A nanobody against methionine–tRNA ligase

This site poses a problem of mixed chemistry: a binder has to cover exposed hydrocarbon side chains while satisfying the charged groups and backbone around them, which otherwise bond to water. The target is a methionine–tRNA ligase sequence, possibly a single domain, from bacteria of the candidate phyla. All structures and binding effects described here are computed, not measured.

Target sequence: MEFKPEITLKDFEKLDIRVATVLEASVVEGSDKLIRLVFDLGNGVKRQILTGMAKWYSPLDCIGKQTLILANLAPRKMMGLFSEGMLLSVGSDNNSKPILILLEDKVENGEEVH

Starting nanobody: QVQLQESGGGLVQAGGSLRLSCAASGNSSRIYEMGWYRQAPGKERELVAGIINNGKTNYADSVKGRFTISRDNAKNTVYLQMNSLKPEDTAVYYCAVVAKEYGGPRYYNTYWGQGTQVTVSS

Predicted structure:
């Protein structure tokens, strides 16, 4: 196992990783891979994120789950929709089920990961 | 807009059975997924079962082997057959439908029923 190159604490501090809960979930017309998620970050803040999990998860599987998102990734256009962040998961690729990172206990949406 | 009509709830003794149904109507061009959530007093709403348009199902671990979800695509109706009911199955059961509206955005939406009470007595 080879680790990525070293970073500084200042580099890590550039990442805005937040706790968020799935408010809405759906599928995207024309795609058999994308799930559209709308996350609640608290205080009226929301993020739409598109993620390639439809092979393993349905929209109804996702609603209500509290997980971690990278909130300051530059928006990307996917299938004509904007993805405003990134859902964090383990083992995500085209052939492996992505494992969601769920919190041990409920916390307030919008809490920062340090 | 998609409208949902739920039926089949009620009071039943432990070990008994109930069948829930939920019919979707209105301005839907395609229905991708239909399913059931439940919420017991003092607990969070949880997914019970879902079924997508190709027939693939998923179940909460607590209901596997006892509950069966099915759908009739011609009638846009989802059913939940609940067998071997336990007092801990007591909850309000909500129908949920993931559907695309005619003339709507290029993604589907989730629609919710108003809920039906299931009460399992010991």
């Amino acid at each position: 196992m080879e680790f990525k190159p070293e970073i500084t604490l200042k580099d890590f501090e550039k990442l805005d990783i937040r706790v968020a809960t799935v408010l809405e979930a759906s599928v995207v017309e024309g795609s058999d891979k994308l799930i559209r998620l709308v996350f609640d970050l608290g205080n009226g803040v929301k993020r739409q994120i598109l993620t390639g999990m439809a092979k393993w998860y349905s929209p109804l599987d996702c609603i209500g789950k509290q997980t971690l998102i990278l909130a300051n990734l530059a928006p990307r256009k996917m299938m004509g929709l904007f993805s405003e962040g990134m859902l964090l998961s383990v083992g995500s690729d085209n052939n492996s089920k992505p494992i969601l990172i769920l919190l041990e206990d409920k916390v307030e949406n919008g809490e920062e990961v340090h | 807009q998609v409208q949902l009509q739920e039926s089949g709830g009620g009071l039943v003794q432990a070990g008994g059975s109930l069948r829930l149904s939920c019919a979707a109507s209105g301005n839907s061009s395609r229905i991708y997924e239909m399913g059931w959530y439940r919420q017991a007093p003092g607990k969070e709403r949880e997914l019970v079962a879902g079924i997508i348009n190709n027939g693939k199902t998923n179940y909460a671990d607590s209901v596997k082997g006892r509950f069966t979800i099915s759908r009739d695509n011609a009638k846009n109706t989802v059913y939940l057959q609940m067998n071997s009911l336990k007092p801990e199955d007591t909850a309000v059961y909500y129908c949920a439908v993931v559907a695309k509206e005619y003339g709507g955005p290029r993604y589907y939406n989730t629609y919710w029923g108003q809920g039906t009470q299931v009460t399992v007595s010991s």

Numbering is sequential along each chain and follows no antibody scheme. Replacements are always in the binder, and each mutant is built on and compared with the reference, the best design up to that point.

Mutant 1. The model says R30W+R106S weakens the interface. Neither arginine nor tryptophan at CDR1 position 30 touches the target steadily, and Ser106 in CDR3 keeps the arginine's backbone hydrogen bond to target Glu29. The contacts do not explain the loss.

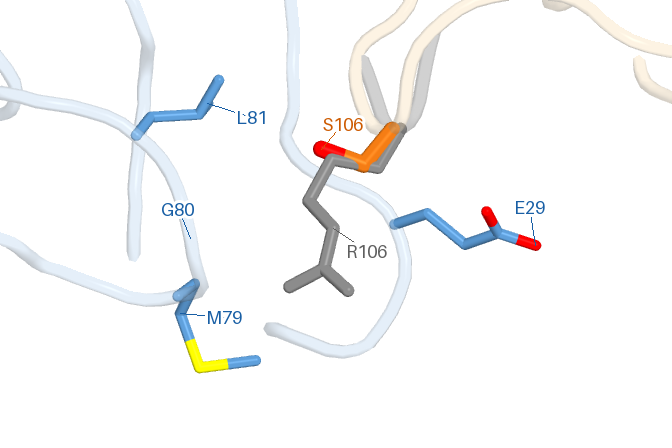
R106S near target Glu29 and Leu81, with the old side chain gray, the new one orange and target residues blue. Only one of the repeated predictions is pictured each time, with dashes for its possible hydrogen bonds; the description keeps to bonds found in a majority of the models.

Mutant 2. A96V+Y107W+Y108P appears, in the model, to impair binding severely. In CDR3, Val96 still meets target Leu60, but Trp107 trades the tyrosine's contacts with target Val28 and Arg36 for Gly80, keeping Leu81. Pro108 loses the backbone pairing with target Val27, plausibly because proline has no amide hydrogen. Binder Arg106 also loses its backbone bond to target Glu29, while binder Tyr32 leaves target Pro59 and bonds to Glu29.

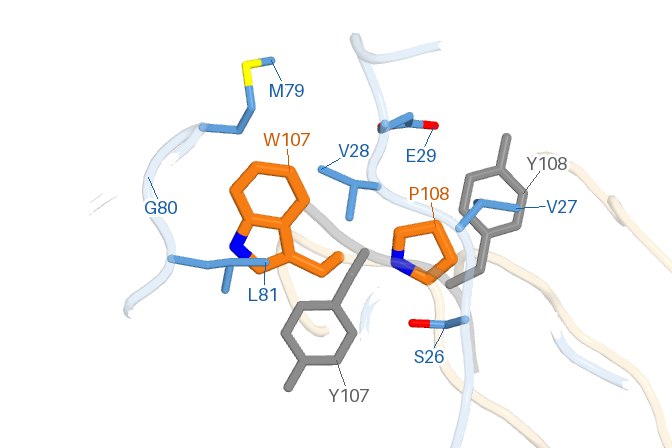
Y107W+Y108P beside target Ser26 to Glu29, Gly80 and Leu81.

Mutant 3. With K56R+N109S, predicted binding improves, and this becomes the reference. Lys56 in CDR2 only grazes target Lys55, whereas Arg56 hydrogen-bonds to the backbone of target Ala54 and Lys55. Arginine's several donors suit such loop carbonyls, which may explain the gain. CDR3 position 109 just brushes target Ser26 either way, though its contribution cannot be separated.

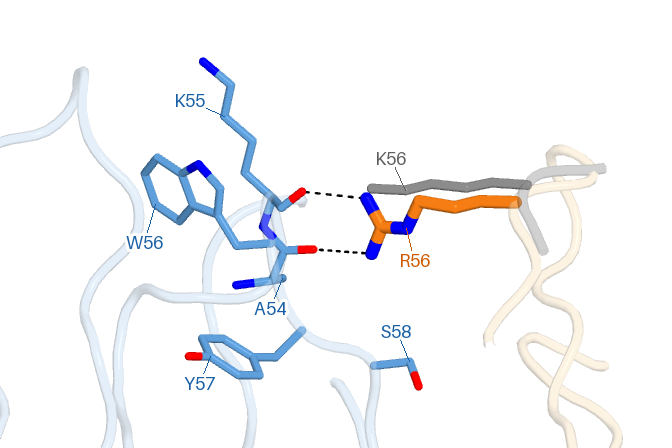
K56R beside target Ala54, Lys55 and Trp56.

Mutant 4. Predicted binding after E33Q+Y107N is far worse than that of the reference. Gln33 in CDR1 preserves the glutamate's contacts with target Ser58 and Leu60. Asn107, however, no longer holds target Arg36 and Leu81, and backbone bonds from binder Arg106 and Tyr108 to target Glu29 and Val27 disappear, although Tyr108 now packs against Glu29. The tyrosine ring probably helps seat this whole stretch.

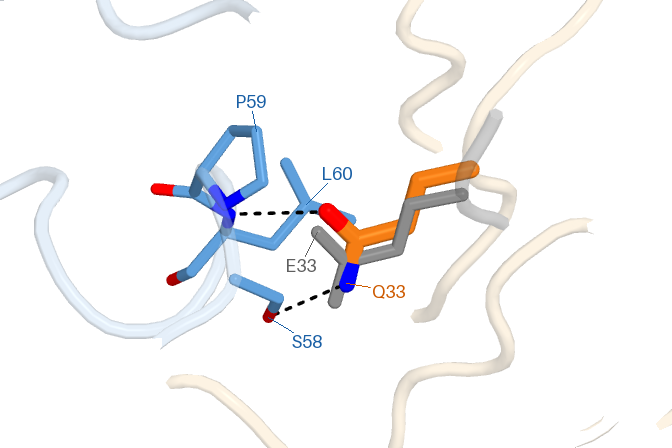
E33Q beside target Ser58, Pro59 and Leu60.

Mutant 5. For Y32L+E33L, the computed call is much weaker binding, with no reliable placement on the target. In the reference, binder Tyr32 covers target Val27 and Pro59, while binder Glu33 hydrogen-bonds to target Ser58 and the Leu60 backbone. Leucine offers neither a flat ring nor side-chain hydrogen bonds, so either replacement could be responsible.

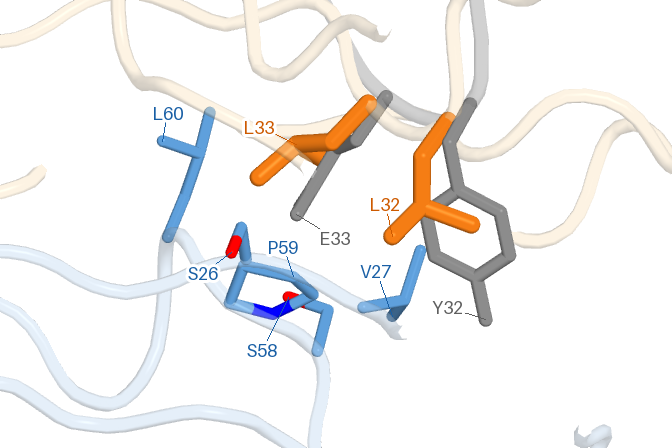
Y32L+E33L laid onto the reference pose, near target Val27, Ser58, Pro59 and Leu60.

Mutant 6. The model says N58Y+Y108Q greatly weakens the interface, leaving the binding geometry uncertain. The mutant gives up CDR2 Asn58, a compact hydrogen-bond partner for target Asp61, and binder Tyr108, which lies against target Val27. Glutamine could still pair through its backbone, so lost ring packing or excess bulk at position 58 may matter more.

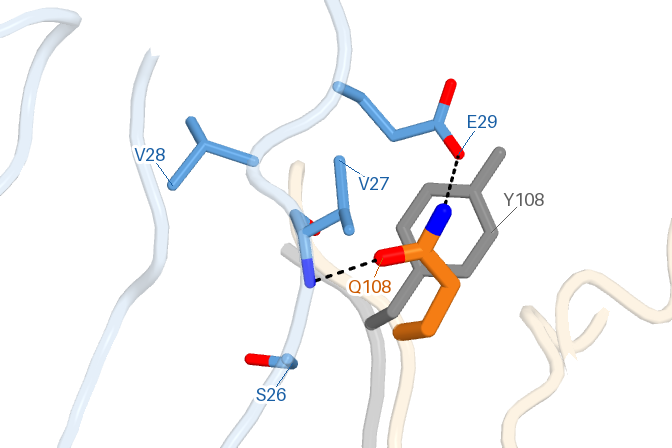
Y108Q beside target Ser26, Val27 and Glu29.

Mutant 7. V98Y+R106L appears to impair predicted binding badly, and no dependable complex emerges. Val98 in CDR3 fits against target Ser26, Pro59 and Leu60, where tyrosine may be too large. Leucine also cannot form the salt bridge that binder Arg106 makes with target Glu29 in this reference.

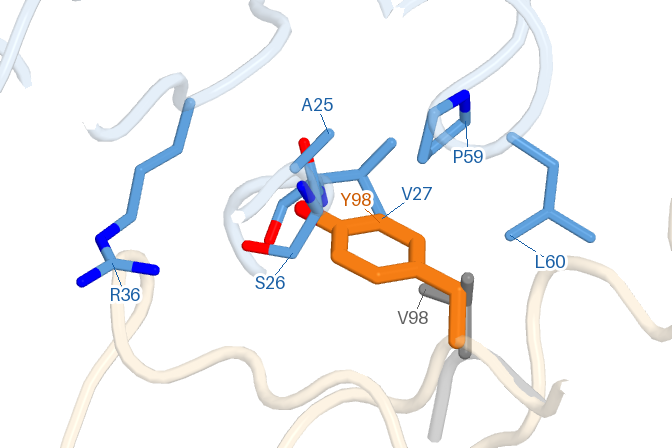
V98Y laid onto the reference pose, near target Ser26, Pro59 and Leu60.

Mutant 8. With R56E+Y107W, predicted binding weakens. Binder Glu56 loses the arginine's bonds to the backbone of target Ala54 and Lys55, as expected of a carboxylate that cannot donate to carbonyls. Binder Trp107 keeps target Arg36 and Leu81 and adds Ser26, which binder Val98 relinquishes. The lost hydrogen bonds seem the likelier cause.

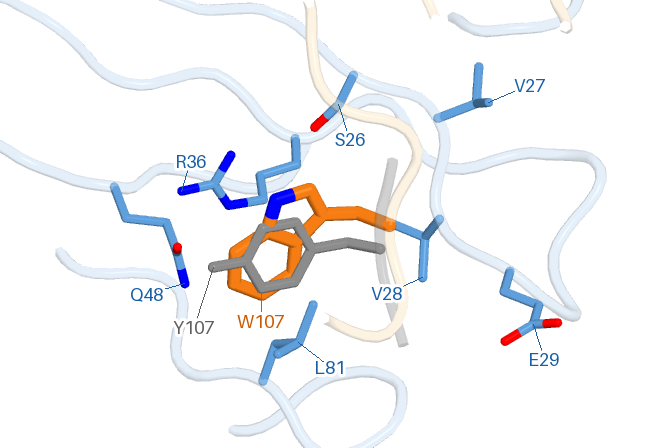
Y107W among target Ser26, Arg36 and Leu81.

Mutant 9. Computed binding after R56I+R106Y+Y108K falls far below that of the reference, with no trustworthy pose. The mutant removes the arginine that bonds to the target's Ala54–Lys55 backbone, the arginine paired with target Glu29, and the ring on target Val27. Their separate costs are unknown.

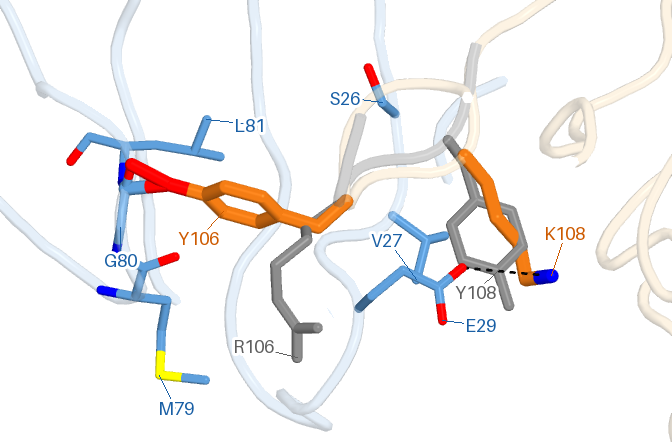
R106Y+Y108K near target Val27, Glu29 and Leu81.

Mutant 10. For S28F+T110I, the computed call is stronger binding, making this the reference. CDR1 position 28 has no steady contact before or after. In CDR3, Ile110 gives up the threonine's hydrogen bond to the backbone of target Ala25 but extends its packing from target Ile63 to Pro59 and Leu60. Covering this nonpolar patch plausibly outweighs the lost bond. Binder Tyr107 also gains packing with target Ser26 and a hydrogen bond to target Arg36. Against this, binder Arg56 loses target Ala54, binder Val98 loses target Ser26, and binder Glu33 sits near the like charge of target Asp61.

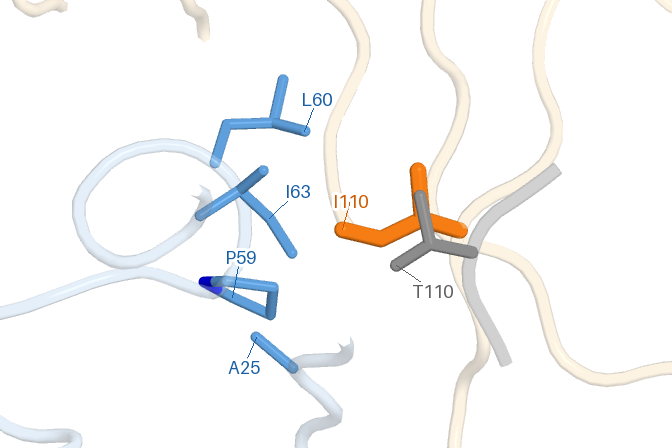
T110I among target Ala25, Pro59, Leu60 and Ile63.

Mutant 11. The model says E33K+Y107K weakens the interface sharply, and it cannot place the binder with confidence. Lys33 might relieve repulsion from target Asp61, but it cannot accept hydrogen bonds as glutamate does around target Ser58 and Leu60. Lys107 replaces the ring on target Arg36 with a charge that may repel it.

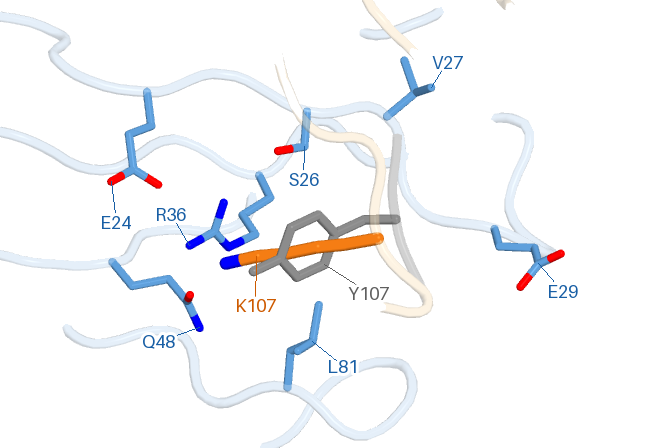
Y107K laid onto the reference pose, near target Ser26, Arg36 and Leu81.

Mutant 12. G35P+S109N appears to impair modelled binding severely, giving no settled pose. Binder Gly35 and Ser109 only skim target Leu60 and Ser26, respectively. The starting design accommodates Asn109, so suspicion falls on proline, which could distort the binder's strand or crowd target Leu60.

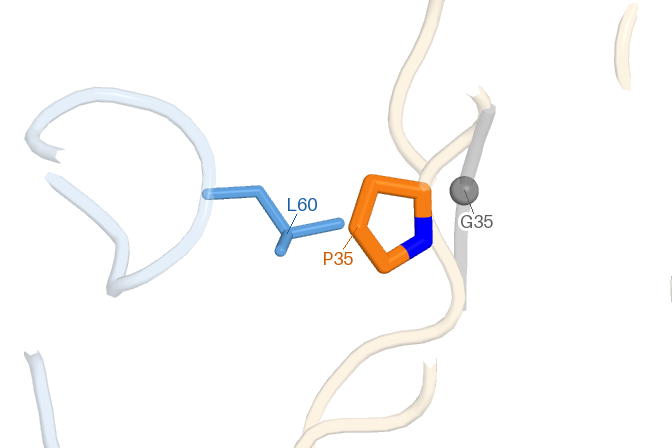
G35P laid onto the reference pose, beside target Leu60.

Mutant 13. With G35E+V98E, predicted binding drops steeply and the pose becomes unreliable. Both positions lie by target Leu60, and binder Val98 also packs against target Pro59. Carboxylates here would probably lose their water without finding charged partners.

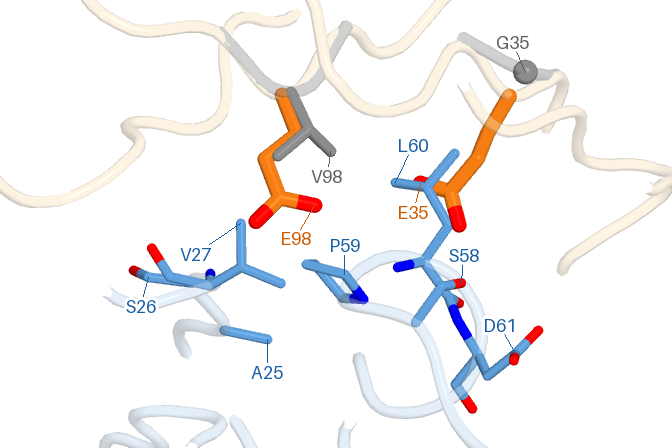
G35E+V98E laid onto the reference pose, near target Pro59, Leu60 and Asp61.

Mutant 14. Predicted binding after N58R+A96D is far worse than that of the reference, with no credible docking. Arginine could in principle replace binder Asn58 as a partner for target Asp61, if there is room. Aspartate, though, puts a charge where binder Ala96 meets target Leu60, which is probably costly.

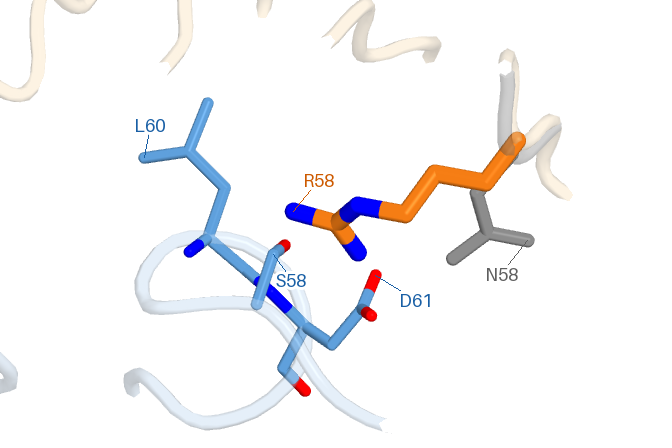
N58R laid onto the reference pose, near target Ser58, Leu60 and Asp61.

Mutant 15. For E33L+Y107N, the computed call is a large loss, with the binder's position unresolved. Leu33 cannot make the glutamate's hydrogen bonds to target Ser58 and Leu60, and Asn107 lacks the ring that spans target Ser26, Arg36 and Leu81. Mutant 4 shares Y107N and retains a pose with Gln33, hinting that polarity at position 33 matters, although the references differ.

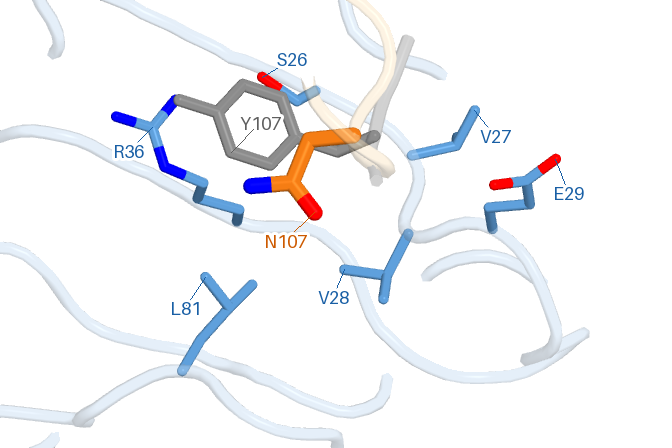
Y107N laid onto the reference pose, near target Ser26, Arg36 and Leu81.

Mutant 16. The model says Y32Q+R106H weakens the interface greatly. Binder Gln32 keeps target Val27, bonds to its backbone and reaches Ser26, but leaves Pro59. Binder His106 loses both the backbone bond and the salt bridge to target Glu29, and only grazes Leu81. Binder Tyr107 loses target Ser26 and its hydrogen bond to Arg36. Gains elsewhere, including a salt bridge from binder Lys100 to target Glu29, apparently do not compensate.

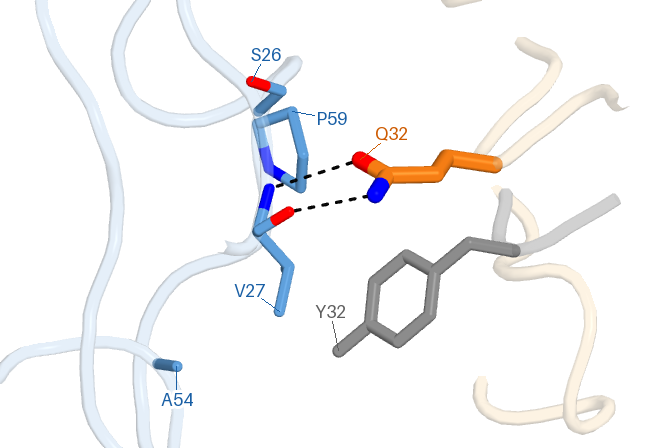
Y32Q near target Ser26, Val27 and Pro59.

Mutant 17. Y32L+I110L appears to impair predicted binding drastically, with no convincing complex. Binder Tyr32 and Ile110 both touch target Pro59, and the isoleucine also covers Leu60 and Ile63. Leucine keeps both positions nonpolar, so shape may be at issue. Y32L also occurs in mutant 5, so I110L need not be the cause.

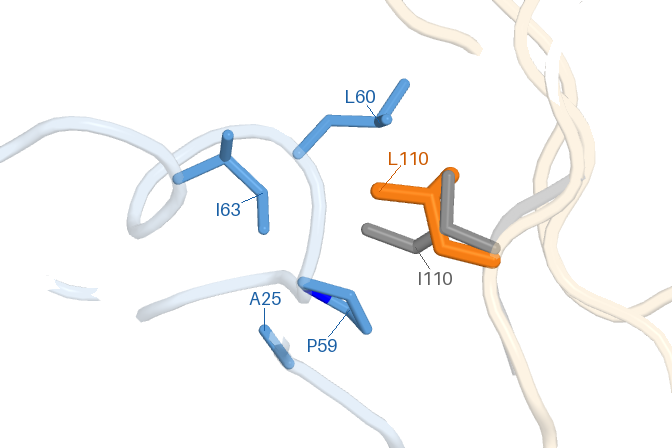
I110L laid onto the reference pose, among target Pro59, Leu60 and Ile63.

Mutant 18. With R30S+E101L+R106K, predicted binding improves, and this becomes the reference. Binder positions 30 and 101 make no steady contact before or after. Binder Lys106 keeps the backbone bond to target Glu29, while the salt bridge to that residue passes to binder Lys100. Removing Glu101 may make CDR3 more welcoming to this acid, but the contacts do not clearly explain the gain.

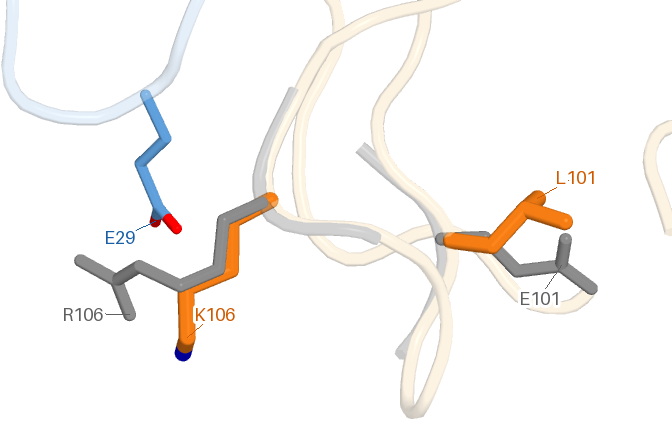
E101L+R106K near target Glu29.

Mutant 19. Predicted binding after S29F+K106T is far worse than that of the reference. In CDR1, Phe29 brushes target Glu29 where serine has no steady contact, and binder Thr106 keeps the backbone bond to that glutamate. Binder Ile110 trades target Pro59 for Ala25, binder Tyr107 leaves target Ser26, and binder Arg56 regains target Ala54. Lost positive charge or looser packing may contribute, but these small shifts hardly explain so large a drop.

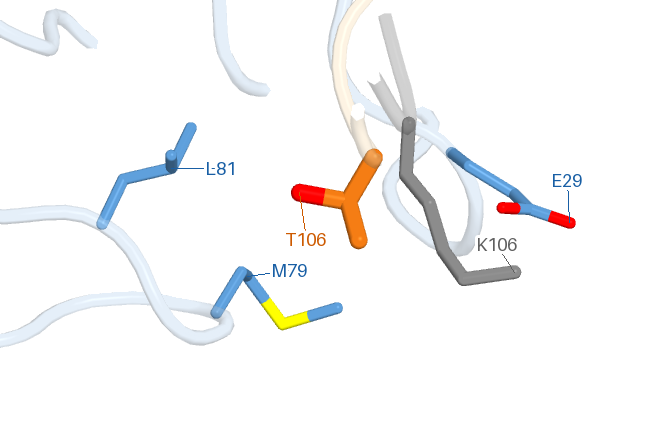
K106T near target Glu29, Met79 and Leu81.

The best design overall is mutant 18, which carries S28F+R30S+K56R+E101L+R106K+N109S+T110I. It has a confidently modelled interface and is predicted to bind far better than the starting nanobody.

Final sequence: QVQLQESGGGLVQAGGSLRLSCAASGNFSSIYEMGWYRQAPGKERELVAGIINNGRTNYADSVKGRFTISRDNAKNTVYLQMNSLKPEDTAVYYCAVVAKLYGGPKYYSIYWGQGTQVTVSS

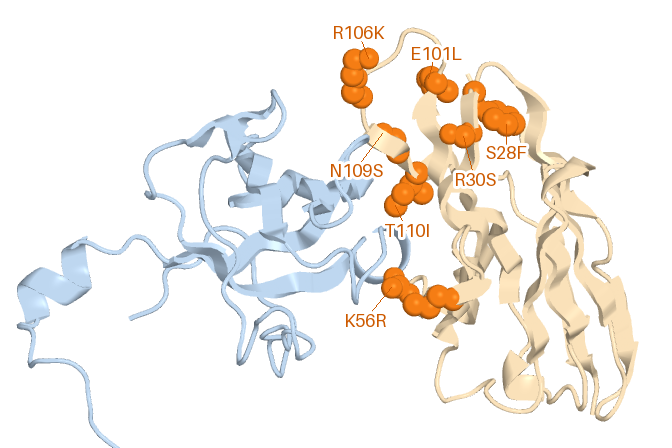
The final complex, with the target pale blue, the binder pale orange and side chains that differ from the start as orange spheres.

What the target wants from a binder

No replacement is tested alone, so preferences at individual positions are inferences. The predictions favor a close-fitting nonpolar cover for target Pro59, Leu60 and Ile63: small binder Ala96, branched Val98 and Ile110, room left by Gly35, and framework Tyr37, Leu47 and Trp112. They also favor binder Tyr32 across target Val27 and Pro59, Tyr107 against target Arg36 and Leu81, and Tyr108 on target Val27, with the CDR3 backbone bonded to target Ser26, Val27 and Glu29.

Around this core, the favored design places binder Glu33 at target Ser58 and the Leu60 backbone, Asn58 at target Asp61, Arg56 at the target Lys55 backbone, and Glu44 opposite target Lys106. Near target Glu29, it has binder Lys100 for the salt bridge and lysine or arginine at binder position 106.

The predictions disfavor mutants that put charge or much extra bulk against target Leu60, introduce proline at binder position 35 or 108, replace the tyrosines at 32, 107 or 108, or remove the positive side chains at 56 or 106.